# Side-chain changes in a minibinder against a Slackia thioesterase

The starting design was a 76-residue helical minibinder modelled against a β-sheet and adjoining loop of a PaaI family thioesterase from Slackia. All structures and binding effects described here were predicted by computer, not measured at the bench.

Target sequence: MEDYINQGAHNHIHNIEGFDTMSLIELEEGRAVVQAKTGTGFANTRNFIHGGVLMALCDMTASAAVYSYGKRNVTLQCGFNFLHGVDVDDESVMTCEADVAHNGRKTVVVDVVVKDPKGRVCVKATFTQFVVQIMGPEDEIPMTPSQKAAI

Starting binder sequence: SRREKIEELAEALENGEEEVDEEAEFEFFIMLFQYLNSSDPELRELIREVTYADDDEVNAAMLAILRYMKENGYDF

Structure prediction before any mutation:
């Protein structure tokens, strides 16, 4: 896998301000795995992670899986099944796994699961991503607003 | 506009052009996926077909949708 693809996917996951507990653990052709801490600060009143946080984790992981093909992408459509709550625990991580089901020229379909620290599947989702650009070695690394302001 | 970009795409596809404007393709897919839950089962099937099209079939699948929408009074 080309270095600029790996760097692009890494930056996509790691350089997001306000949701910075994610780590890209695995990037292969058609597959990405991201871990995030369950103690994100977005627990509901029953001490479960809010569904919106899980959806964001799924979306970013699906996009990273598409990056494995050297494709910049945006979400056209997604659907979620929330199967179990994910308990908040400061010392544990949840794992999001994205596998590409169809790698098309314009559309990439991605299957996504979130597993709790015990490996139980808590979310199943499907994403349709639209290809907006083919990545190249000369692509600039995106900067967050804070990174831009530091210049 | 979106309409103008989609009309440009339709003309290019009708003329058999293999390389089409990427912005026009993007606007087409954004418009098309607004119909993902349409009550029209043929349109839903056409959306599925373009989503899963092989690389050399995508242009034909887009053209089929554009023709279907024109023939069936869809406005975009």
């Amino acid at each position: 896998m080309e270095d600029y693809i790996n760097q692009g996917a890494h930056n996509h996951i790691h350089n997001i301000e306000g949701f910075d507990t994610m780590s890209l653990i695995e990037l292969e052709e058609g597959r990405a795995v991201v871990q995030a801490k369950t103690g994100t600060g977005f627990a509901n009143t029953r001490n479960f992670i809010h569904g919106g946080v899980l959806m964001a984790l799924c979306d970013m992981t699906a996009s990273a899986a598409v990056y494995s093909y050297g494709k910049r992408n945006v979400t056209l459509q997604c659907g979620f099944n929330f199967l179990h709550g994910v308990d908040v625990d400061d010392e544990s991580v949840m794992t999001c796994e994205a596998d590409v089901a169809h790698n098309g020229r314009k559309t990439v379909v991605v299957d996504v699961v979130v597993k709790d620290p015990k490996g139980r599947v808590c979310v199943k989702a499907t994403f349709t991503q639209f290809v907006v650009q083919i990545m190249g070695p000369e692509d600039e690394i995106p900067m967050t607003p804070s990174q831009k302001a530091a210049i | 506009s979106r309409r103008e970009k989609i009309e440009e795409l339709a003309e290019a596809l009708e003329n058999g052009e293999e390389e089409v404007d990427e912005e026009a393709e993007f606007e087409f897919f954004i418009m098309l996926f607004q119909y993902l839950n349409s009550s029209d089962p043929e349109l839903r099937e056409l959306i599925r077909e373009v989503t899963y099209a092989d690389d050399d079939e995508v242009n034909a699948a887009m053209l089929a949708i554009l023709r279907y929408m024109k023939e069936n009074g869809y406005d975009f």

Helix 2 of the binder laid F26, F29 and F33 across a largely nonpolar patch that included the target's V74, L76 and F130. Helix 3 met the target's H102, T107 and V109, while binder residues E25, D55 and N59 made polar contacts with the target loop carrying R105 and K106. Numbered positions that were changed always belong to the binder.

## Step 1

I to V at position 30 was paired with L to V at position 36. I30, in helix 2, grazed the target's L76, and the loop residue L36 rested against its Q77.

The variant came out ahead in the prediction, and both changes were kept. The smaller valines retained the same partners, and binder F26 lost contact with target V74, so the contacts did not explain the gain.

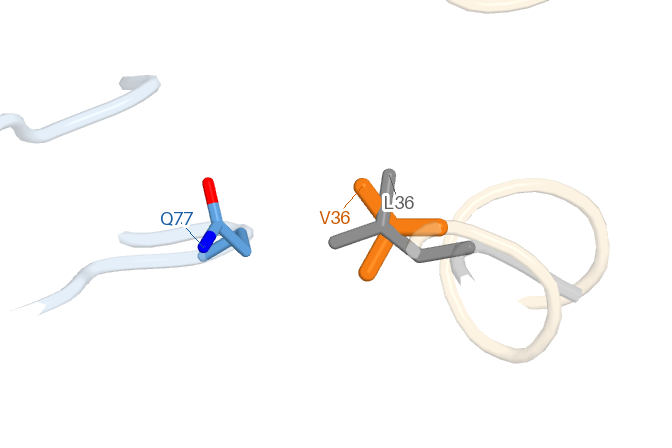
L to V at position 36 beside Q77, with the old side chain gray, the new one orange and target residues blue. Throughout, dashed lines are the polar contacts of just the one model drawn; some don't hold up in repeat predictions, and the text doesn't count them.

## Step 2

The changes were F to D at position 29, V to T at 36, D to G at 55 and N to E at 59. F29 lay against target L76, K106, T107 and F130, V36 touched Q77, and D55 and N59 hydrogen-bonded with R105.

Predicted binding was much weaker, with no reliable placement of the binder. A carboxylate in a nonpolar patch was a plausible cause, though the R105 partners had also changed.

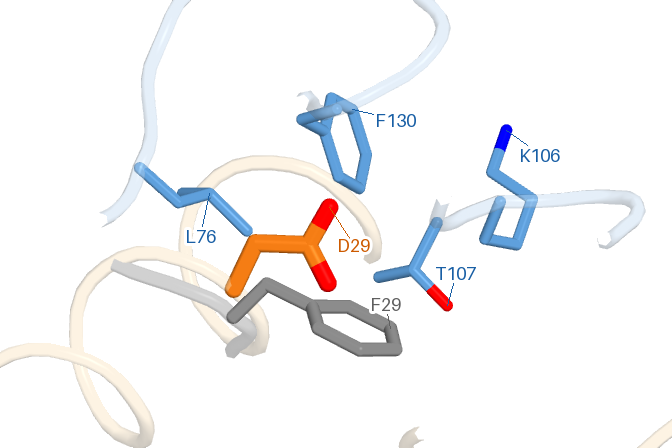
F to D at position 29, overlaid on the earlier pose near target L76, K106, T107 and F130.

## Step 3

A single change was made in helix 2, E to V at position 22. The glutamate had no lasting contact with the target.

Predicted affinity increased greatly, and this became the best design so far. V22 settled against target F130 and V132, probably because a compact hydrocarbon suited this surface better than a charge. Binder E25 also reached F130, F26 regained V74, and V58 shifted from R105 to K106, although the E25 salt bridge to target R105 was lost.

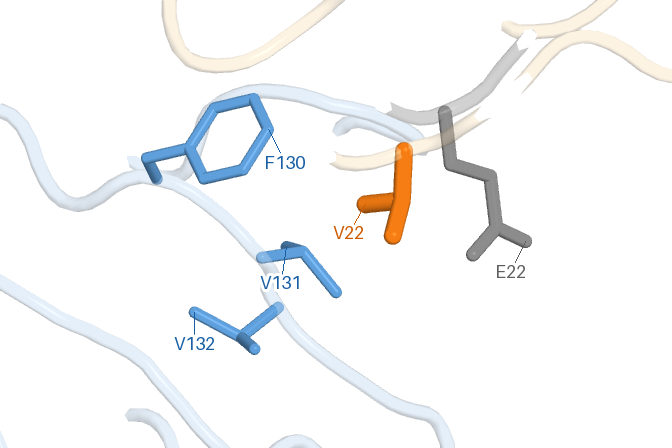
E to V at position 22 beside target F130, V131 and V132.

## Step 4

Next came V to F at position 22, where valine had contacted target F130 and V132.

The variant was a poorer predicted binder, and valine stayed. The ring reached the same residues, but binder E25 lost target F130 and binder F26 lost V74. The extra bulk may have nudged helix 2 off the sheet.

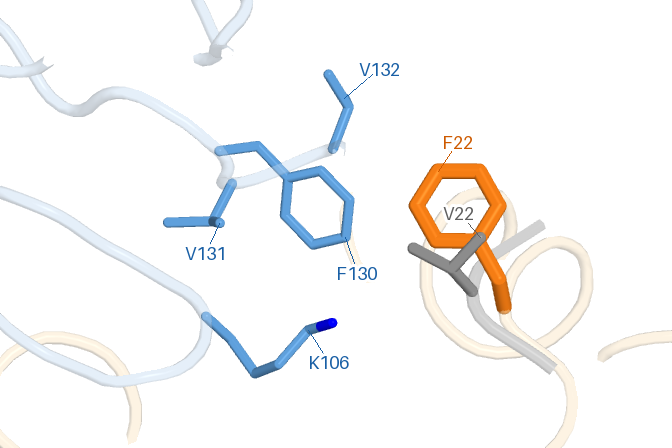
V to F at position 22 among target K106, F130, V131 and V132.

## Step 5

This step combined F to I at position 26, V to I at 30, V to F at 50 and T to V at 51. F26 covered target V74 and F130, and V30 skimmed L76. In helix 3, V50 brushed target T107, to which the T51 backbone hydrogen-bonded.

The calculation strongly disfavored the set and left its binding mode uncertain. Losing the ring at 26 or crowding position 50 could have been responsible.

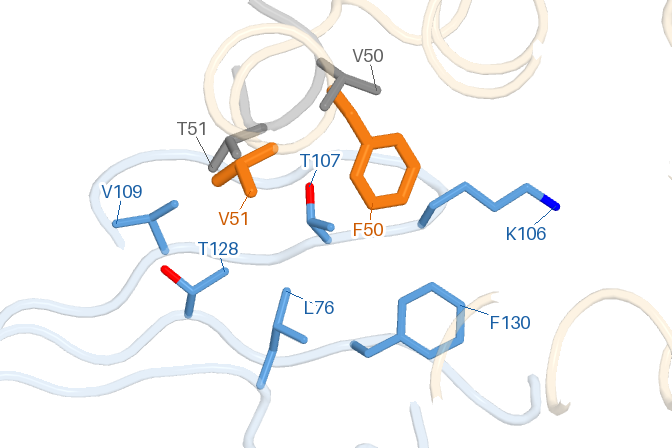
T to V at position 51 and V to F at 50, with target residues including T107, V109 and T128.

## Step 6

E to A at position 25 accompanied V to M at 36, V to A at 50 and D to Q at 55. E25 touched target F130 and formed a salt bridge with K106. V36 met Q77, V50 lightly met T107, and D55 bonded to the R105 backbone.

This variant fell far behind in the prediction, without a dependable pose. Removing two acidic groups beside the target's basic loop may have been costly.

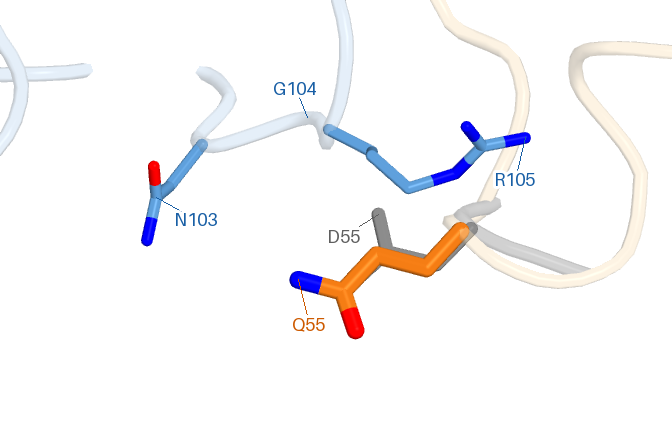
D to Q at position 55, overlaid on the earlier pose beside target N103, G104 and R105.

## Step 7

The changes were V to Y at position 22, T to S at 51, Y to S at 52 and D to N at 55. Their respective target partners had been F130 and V132; T107; H102 and V109; and R105.

Predicted affinity decreased sharply, and no arrangement could be trusted. Serine probably left uncovered the surface beneath Y52, while tyrosine at 22 may have repeated the crowding suspected in step 4.

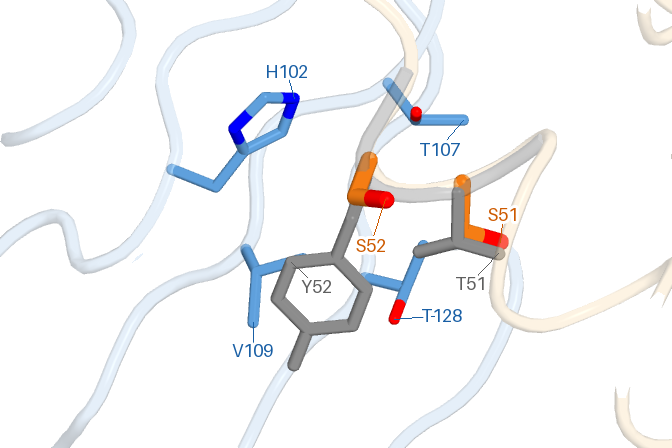
T to S at position 51 and Y to S at 52, overlaid on the earlier pose near target H102, T107, V109 and T128.

## Step 8

V to F at position 20 was tried with F to M at position 33. V20 sat in a loop without a steady target partner, whereas F33 touched target Q77 and T128.

Predicted binding was essentially unchanged, and neither change was kept. F20 stayed off the interface, and M33 contacted target L76 and Q77. Binder F26 gained L76, and the Y52 backbone bonded to target H102. A ring at 33 thus appeared dispensable.

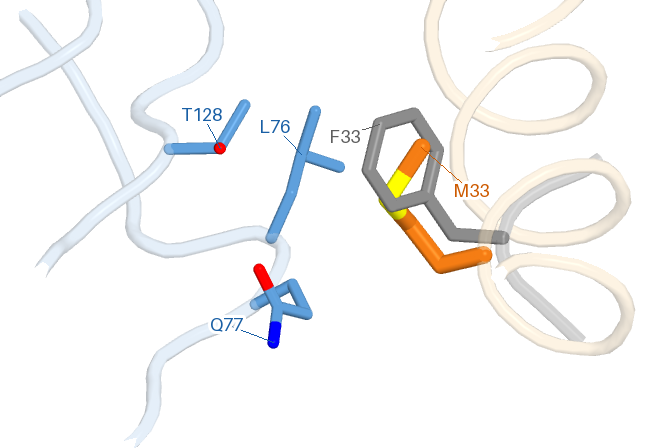
F to M at position 33 near target L76, Q77 and T128.

## Step 9

This variant carried E to Y at position 25, F to S at 33, V to N at 36 and D to V at 55. E25 had engaged target K106 and F130, F33 both Q77 and T128, V36 just Q77, and D55 R105.

It was a far poorer predicted binder and could not be placed with confidence. The loss of both acidic partners of the basic loop, or of nonpolar cover near Q77, might explain this.

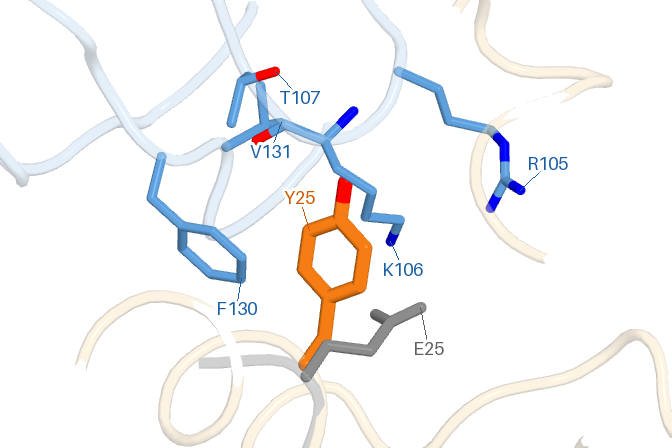
E to Y at position 25, overlaid on the earlier pose near target R105, K106 and F130.

## Step 10

F to S at position 29 was combined with A to Y at position 53. F29 spanned target L76, K106, T107 and F130, and the backbone of loop residue A53 hydrogen-bonded to target H102.

The pair was heavily disfavored by the calculation, which settled on no clear complex. Serine could hardly fill the ring's space, but the bulky tyrosine was also suspect.

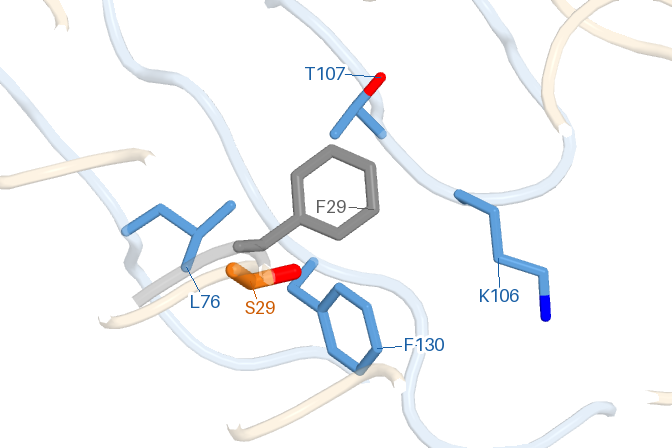
F to S at position 29, overlaid on the earlier pose near target L76, K106, T107 and F130.

## Step 11

The changes were F to Y at position 29, V to E at 50, Y to W at 52 and D to Y at 55. F29 occupied the target's L76–F130 patch, V50 grazed T107, Y52 leaned on H102 and V109, and D55 bonded to R105.

Predicted binding weakened greatly, and the pose was unresolved. A buried hydroxyl at 29 or oversized replacements at 52 and 55 were possible, untested explanations.

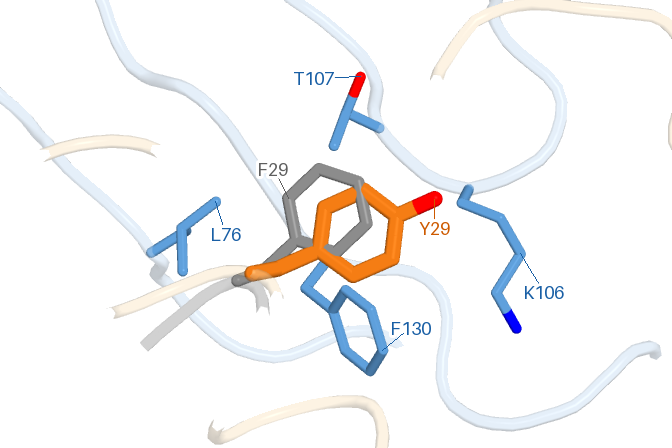
F to Y at position 29 among target L76, K106, T107 and F130.

## Step 12

E to T at position 25, F to Y at 26, F to V at 29 and Y to L at 52 were introduced together. The first three original residues shared target F130, with E25 also pairing with K106, while Y52 covered H102 and V109.

The variant came out far behind in the prediction and lacked a credible docked structure. Giving up the rings at 29 and 52 and the salt bridge probably removed too much of the interface.

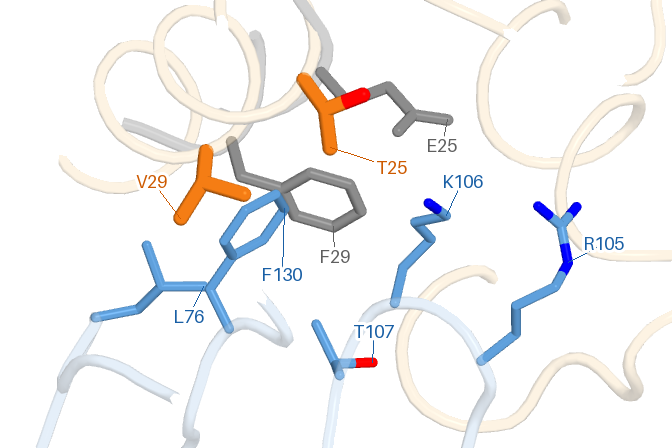
F to V at position 29 and E to T at 25, overlaid on the earlier pose near target L76, K106 and F130.

## Step 13

This step made E to R at position 25, F to M at 26, Y to F at 52 and N to Q at 59. Their respective target partners had been K106 and F130; V74 and F130; H102 and V109; and R105.

Predicted affinity dropped steeply, leaving the binder's position in doubt. Arginine facing the target's R105 and K106 could have been repelled, although its effect was not isolated.

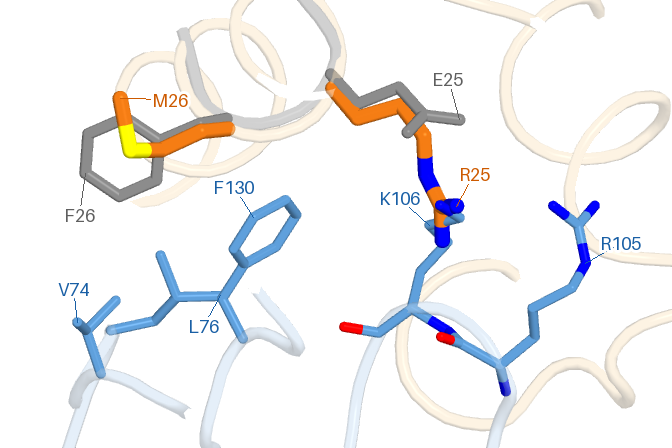
F to M at position 26 and E to R at 25, overlaid on the earlier pose near target V74, R105, K106 and F130.

## Step 14

The changes were F to Y at position 26, F to M at 33, E to Q at 45 and I to A at 65. F26 lay on target V74 and F130, and F33 on Q77 and T128. E45 in helix 3 and I65 in helix 4 had no persistent target contacts.

Predicted binding was stronger, and all four changes were carried forward. Y26 added target L76 to its partners, M33 kept only Q77, and binder V22 lost target V132. Q45 and A65 remained off the interface. Wider coverage by Y26 may have helped, but no single change could be credited. Its acceptance here suggested that the other changes lay behind the result of step 12.

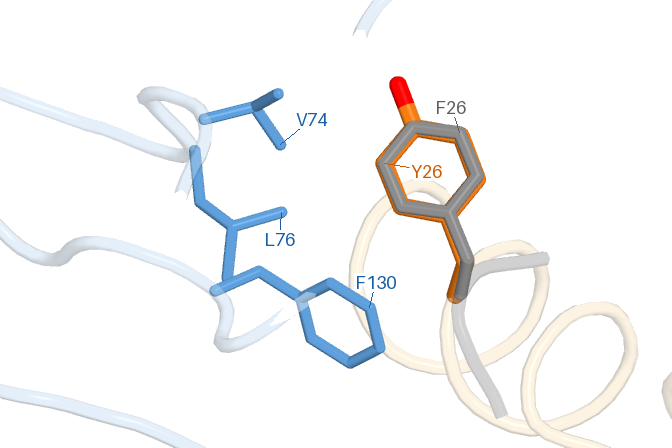
F to Y at position 26 against target V74, L76 and F130.

## Step 15

A to F at position 53 was tested alone. The alanine had bonded to target H102 through its backbone.

The change was strongly disfavored by the calculation, and no convincing pose emerged. Phenylalanine has the same backbone groups, so its bulk may have disturbed the binder's loop, as tyrosine might have in step 10.

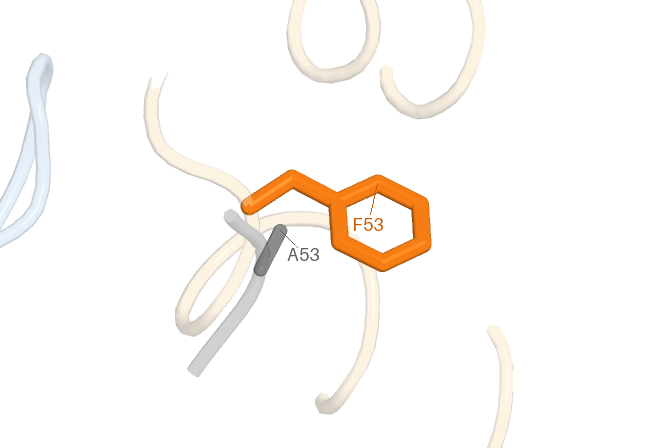
A to F at position 53, with no target residue near enough to be drawn.

## Step 16

M to L at position 33 was paired with V to L at position 58. M33 touched target Q77, and V58, in helix 4, touched K106.

The variant was a much poorer predicted binder and was not kept. L33 reached target L76, Q77 and T128, L58 stayed on K106, and binder E25 regained its R105 salt bridge. However, binder Y26 lost target V74, and the D55 backbone lost a hydrogen bond to R105. Either leucine may have shifted the fit, though the contacts hardly explained so large a drop.

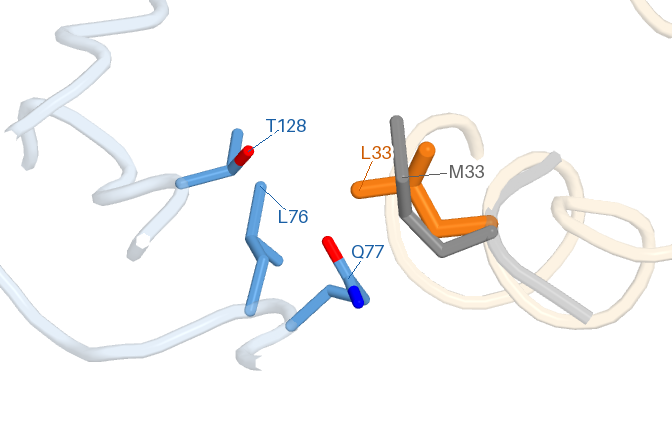
M to L at position 33 near target L76, Q77 and T128.

## The resulting design and the target's preferences

The best design overall came from step 14. It carried V22, Y26, V30, M33, V36, Q45 and A65, had a confidently modelled interface, and was a far better predicted binder than the start.

Final binder sequence: SRREKIEELAEALENGEEEVDVEAEYEFFVMLMQYVNSSDPELRQLIREVTYADDDEVNAAMLAALRYMKENGYDF

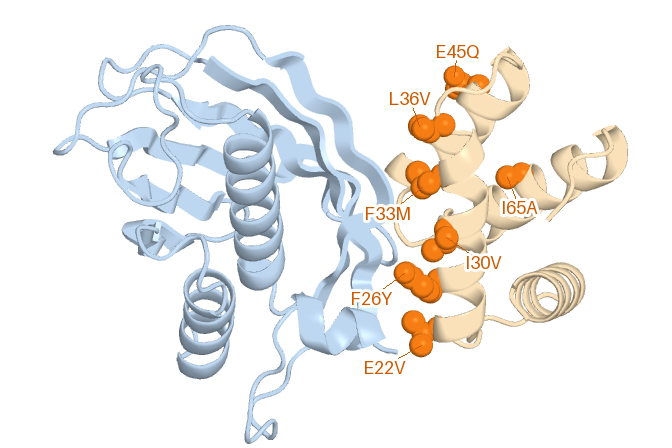
The final complex, with the target pale blue, the binder pale orange and side chains differing from the start as orange spheres.

The predictions favored nonpolar cover from binder helix 2 over the target's V74, L76 and F130: a compact valine at 22, an aromatic ring at 26 and phenylalanine at 29. Methionine or phenylalanine at 33 and valine at 36 suited the edge near target Q77. Binder Y52 covered target H102 and V109, flanked by backbone hydrogen bonds from T51 and a small A53. Around the target's R105 and K106, the favored designs kept acidic E25 and D55, hydrogen-bonding N59 and compact V58.

The clearest things to avoid, each isolated by a single-change comparison, were glutamate or phenylalanine at 22 and phenylalanine at 53. Every variant that replaced E25, F29, Y52, D55 or N59 was also strongly disfavored, but always alongside other changes, so their individual importance remained an inference.